The starting design is a helical minibinder of 91 residues that rests its second and third helices against an RNase H type-1 domain-containing protein. Structures and binding outcomes alike are computer predictions, not measurements.

Target: MKKVTIVCDGSSLGNGKLNPRAAACAVLGHEGYWKAFAKYLGKATNQQSEIAAAEIGLLQLSEPCKVRVLSDSNYVVQTMLGKWRKKTNKDWWDRLEEAAAKHEITWEWVKGHSGHPVQEVADDIARRTAEIGKVDEEMMDEAVLELGTMEI

Starting binder: MRRLASEEDVEVAEALVRRVRAFAEENVDVDAEGLLHAFRRFLKKIDSGEVTRASYEAFLNDLMFNVSLGGRAALEEIEAEYEARRRRLRR

From helix 2, the binder's H37, R41 and K45 face an acidic target helix bearing E137, E138 and D141. From helix 3, F65 lies across the target's strands around Y33, K35 and F37, while S68 and L69 reach target H30.

## Mutant 1: position 70

G70->L leaves the binder with much stronger predicted binding and becomes the baseline. Both side chain options only graze target K2, so the benefit is probably indirect: leucine favors a helix more than glycine does and may steady the end of helix 3. Elsewhere, binder R41 gains a salt bridge to target E138, and binder R72 and L75 engage target E31.

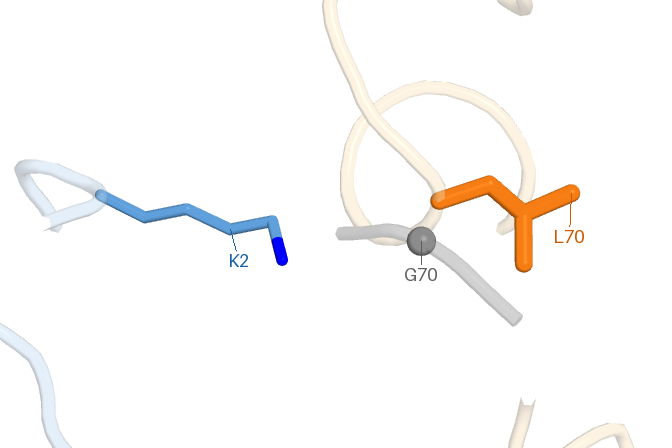
G70->L near target K2, with the old side chain gray, the new one orange and target residues blue. Each close-up shows one of several predicted models, with close polar atoms joined by dashes; the text goes by what most predictions agree on, which may be fewer bonds.

## Mutant 2: positions 23, 29, 57 and 66

The binder with F23->I, D29->L, E57->R and N66->Y is predicted to outbind the baseline by far, and all four mutations are carried forward. Y66 reaches target K35, which the asparagine did not. R57 leans on target L145 as the glutamate did, but its charge may better suit that acidic helix. Positions 23 and 29 stay off the interface. No single mutation can be credited.

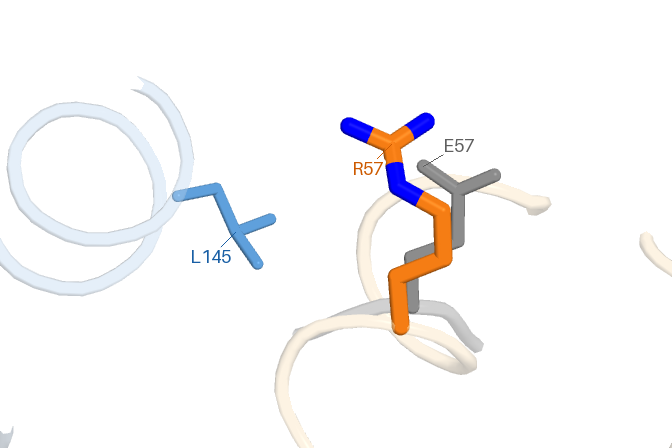
E57->R beside target L145.

## Mutant 3: position 54

The A54->R variant, set against the baseline, is a roughly equivalent binder in the model and is not kept. Alanine just brushes target L145, whereas arginine lies against it and forms salt bridges with target E142 and E146. Such pairs may barely repay the cost of shedding water and ordering a long side chain.

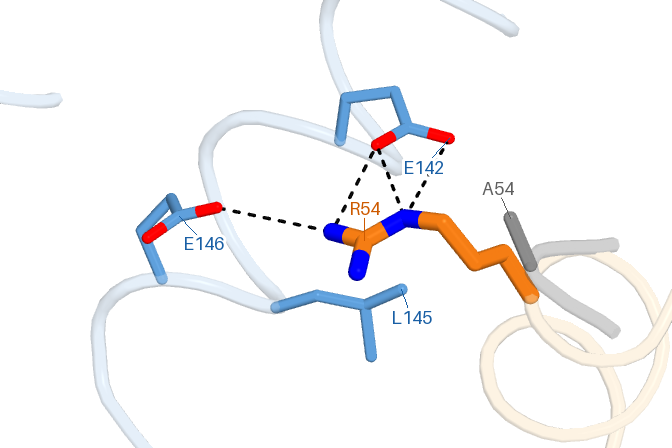
A54->R with target E142, L145 and E146.

## Mutant 4: position 27

N27->A leaves the binder weaker in the prediction. Neither residue holds a steady contact with the target, so the interface offers no explanation. The asparagine may help shape the end of helix 1.

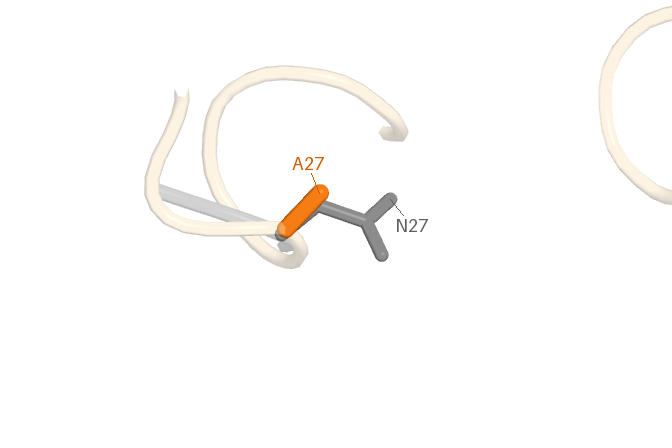
N27->A, with no target residue close enough to draw.

## Mutant 5: positions 45, 65, 68 and 79

The binder with K45->E, F65->H, S68->N and E79->R is predicted to fall far short of the baseline, and the model cannot place it reliably. In the baseline, K45 pairs with target E138, F65 covers the strands, and S68 and E79 hydrogen-bond to target H30 and Y33. Charge reversal beside E138 and a more polar ring at 65 are both plausible culprits.

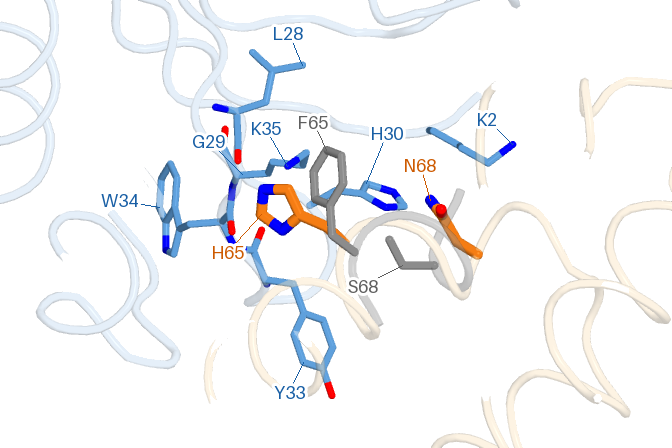
F65->H and S68->N laid onto the baseline pose, near target L28, H30, Y33 and K35.

## Mutant 6: positions 2, 54, 65 and 72

The variant with R2->Y, A54->T, F65->A and R72->Y is a much weaker predicted binder than the baseline, with no trustworthy docking. Alanine cannot fill the phenylalanine's place against target L28, Y33, K35 and F37. The tyrosines also remove the charges that paired binder R2 with target E142 and binder R72 with target E31, so blame cannot be apportioned.

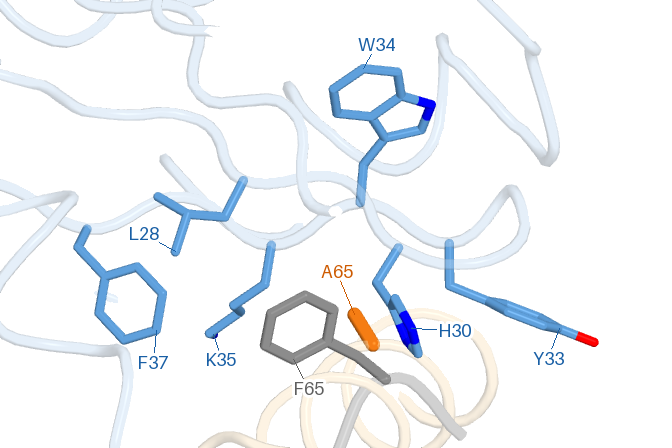
F65->A against target L28, Y33, K35 and F37.

## Mutant 7: position 69

L69->I leaves the binder far weaker in the model. The backbone hydrogen bond to target K2 survives, but the side chain now touches K2 in place of target H30. That shift seems small for so large a loss. Isoleucine branches right next to the backbone and may sit poorly at this end of helix 3.

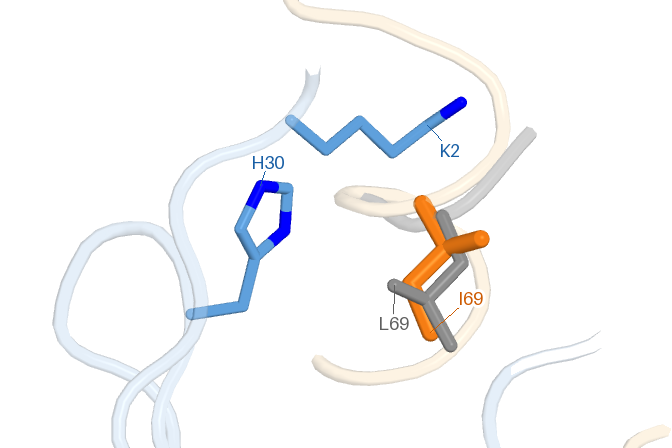
L69->I with target K2 and H30.

## Mutant 8: positions 2, 58, 64 and 65

The binder with R2->A, A58->E, M64->L and F65->W is expected to underperform the baseline badly. W65 keeps the phenylalanine's partners and adds a hydrogen bond to the backbone of target L28, while L64 still meets target Y33. However, A2 loses the salt bridge to target E142, and E58 puts negative charge beside target E138 and D141. Electrostatics may be the trouble, though the larger ring is not tested alone.

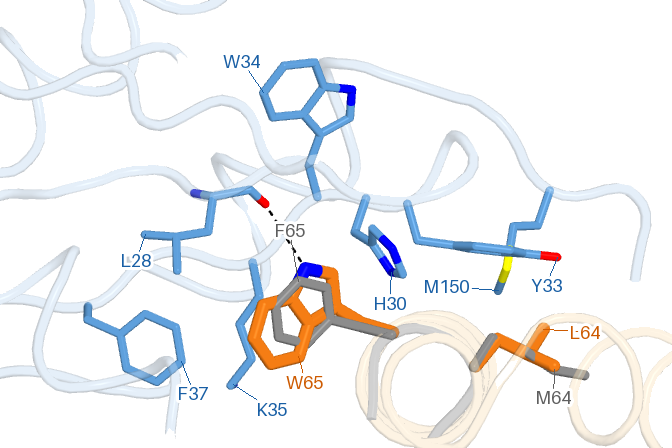
F65->W and M64->L near target L28, Y33, K35 and F37.

## Mutant 9: positions 41, 61, 66 and 69

The variant with R41->K, N61->Q, Y66->R and L69->I is a far poorer predicted binder than the baseline, and its position on the target is uncertain. L69->I, costly alone, could account for that. In addition, R66 brings positive charge to the position facing target K35, and Q61 lengthens a side chain that hydrogen-bonded to the backbone of target W34. Whether lysine can serve at 41 remains open.

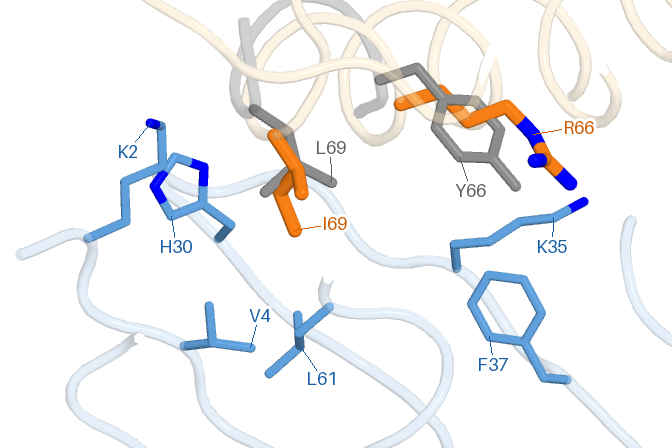
L69->I and Y66->R near target K2, H30, K35 and F37.

## Mutant 10: position 58

A58->S leaves the binder about equally good in the prediction, so alanine stays. Serine sits against target D141 just as alanine does, suggesting that a small, uncharged side chain is enough here.

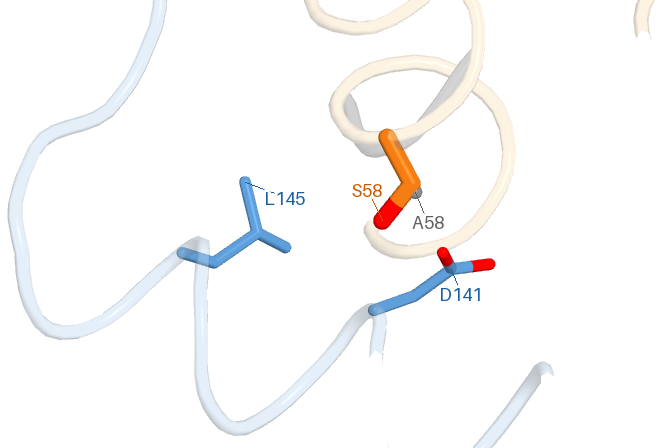
A58->S beside target D141 and L145.

## Mutant 11: positions 2, 41, 57 and 79

The binder with R2->L, R41->I, R57->A and E79->Q is predicted to underperform the baseline. A57 still touches target L145, and Q79 keeps the hydrogen bond to target Y33. But L2 and I41 lose the arginines' salt bridges, and binder H37 and K45 let go of target E137 and E138. A weakened hold on the acidic helix is the likely cause.

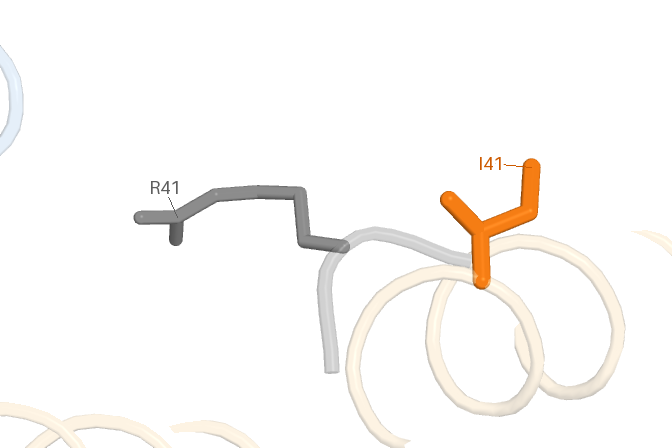
R41->I, with the old binder laid onto the new pose and no target residue close enough to draw.

## Mutant 12: positions 41, 65, 68 and 75

The variant with R41->L, F65->R, S68->T and L75->W is a much weaker binder than the baseline in the model, which finds no dependable arrangement. Leucine cannot pair with the target's acids, and R65 puts a charge on a largely hydrophobic patch beside target K35. The other mutations alter residues that met target H30, E31 and Y33. Any of these could contribute.

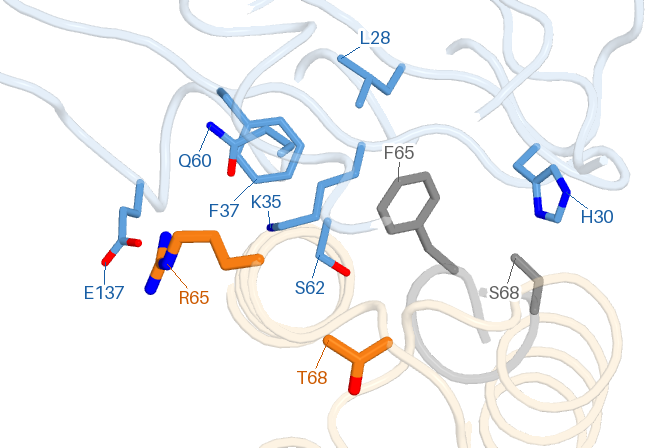
F65->R and S68->T laid onto the baseline pose, near target L28, H30, K35 and F37.

## Mutant 13: position 41

R41->I on its own leaves the binder weaker in the prediction. The salt bridges to target E137, E138 and D141 vanish, and binder H37 and K45 again lose their partners. A new hydrogen bond from binder D31 to target S62 does not make up for it. The arginine appears to anchor this whole face of helix 2.

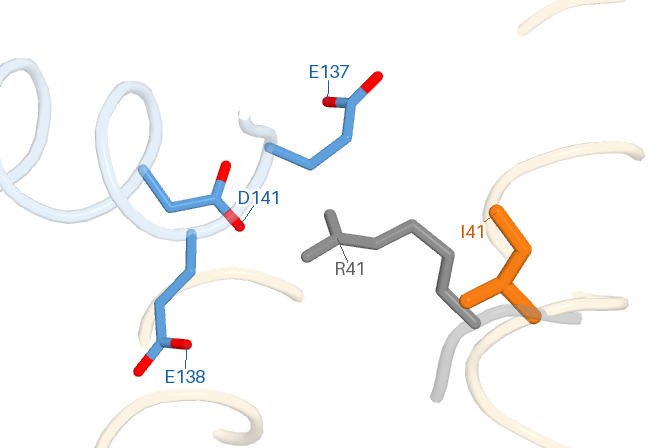
R41->I facing target E137, E138 and D141.

## Mutant 14: positions 31, 57, 69 and 75

The binder with D31->Y, R57->E, L69->I and L75->N is predicted to trail the baseline by a wide margin. Y31 gains hydrogen bonds to target S62 and E63, but N75 gives up the leucine's contact with target E31 and Y33, and binder E79 loses Y33 too. E57 returns negative charge to the acidic helix. I69 keeps target H30 here, so preserving that contact is not enough in this combination.

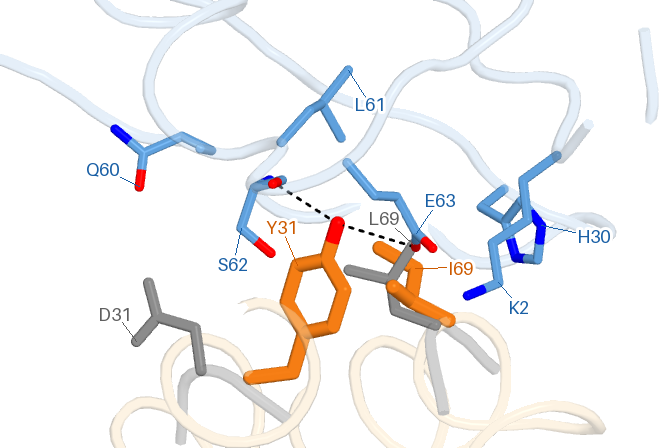
L69->I and D31->Y near target K2, H30, S62 and E63.

## Mutant 15: position 78

The I78->A variant, set against the baseline, is a far weaker predicted binder. Neither residue has a lasting target contact, so the contacts do not explain the drop. Isoleucine may brace helix 4 within the binder, positioning R72, L75 and E79.

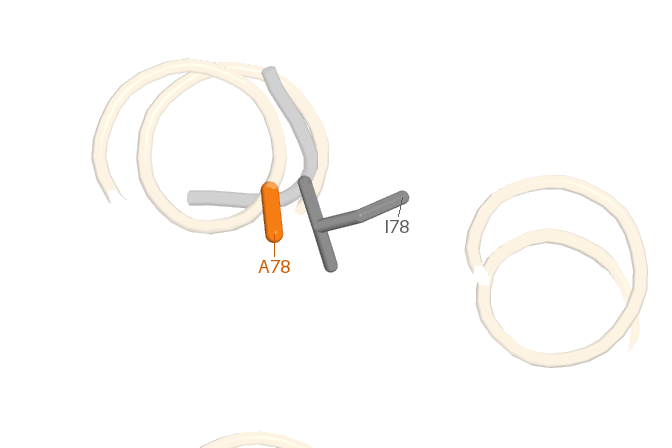
I78->A, with no target residue near enough to show.

## Mutant 16: positions 34, 37, 47 and 69

Together, G34->M, H37->A, D47->R and L69->I leave the binder much weaker in the model. Positions 34 and 47 remain off the interface. A37 loses the hydrogen bond to target E137, binder K45 parts from target E138, and I69 again trades target H30 for K2. Since L69->I alone costs heavily, the others are hard to judge.

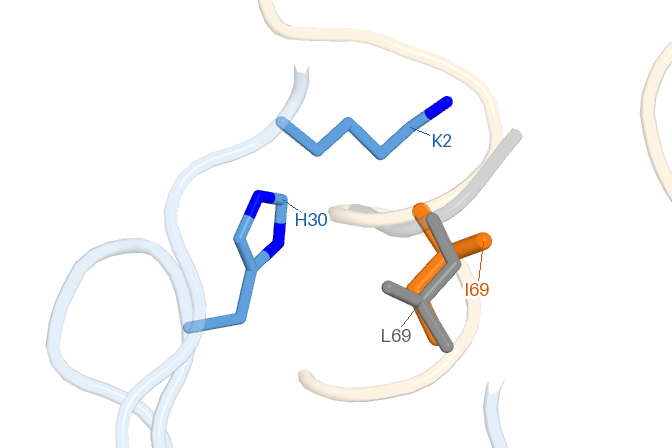
L69->I in this combination, with target K2 and H30.

## What the target wants

The best design is mutant 2, which carries F23->I, D29->L, E57->R, N66->Y and G70->L and is predicted to bind far better than the start.

Final binder: MRRLASEEDVEVAEALVRRVRAIAEENVLVDAEGLLHAFRRFLKKIDSGEVTRASYRAFLNDLMFYVSLLGRAALEEIEAEYEARRRRLRR

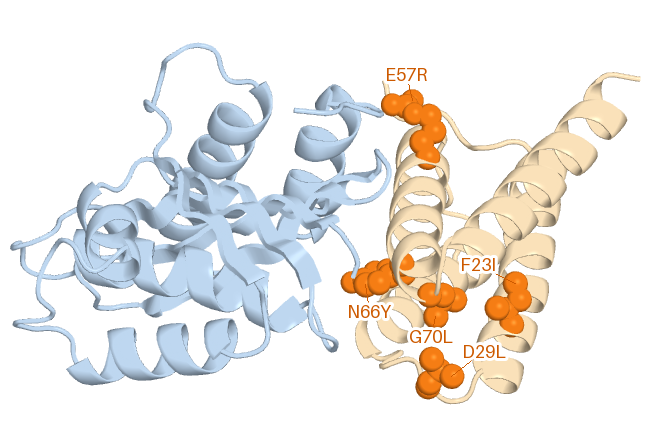
The final complex, with the target pale blue, the binder pale orange and side chains that differ from the start as orange spheres.

Against the target's acidic helix, the predictions favor arginine at binder position 41, supported by H37, K45 and R2, with a small neutral residue at 58. Extra salt bridges from position 54 bring no clear gain, and mutants that add acids on this face fare badly, although always alongside other mutations.

Against the strands, they favor phenylalanine at binder position 65, flanked by M64 and Y66, with N61 and S68 supplying hydrogen bonds. Every mutant replacing F65 is predicted to be far worse, though none isolates it. Binder R72, L75 and E79 offer a charge, a hydrophobic surface and a hydrogen bond to target E31 and Y33.

Finally, the predictions favor leucine at both 69 and 70, and argue against isoleucine at 41 or 69 and against trimming N27 or I78 to alanine, even though those last two make no steady contact with the target.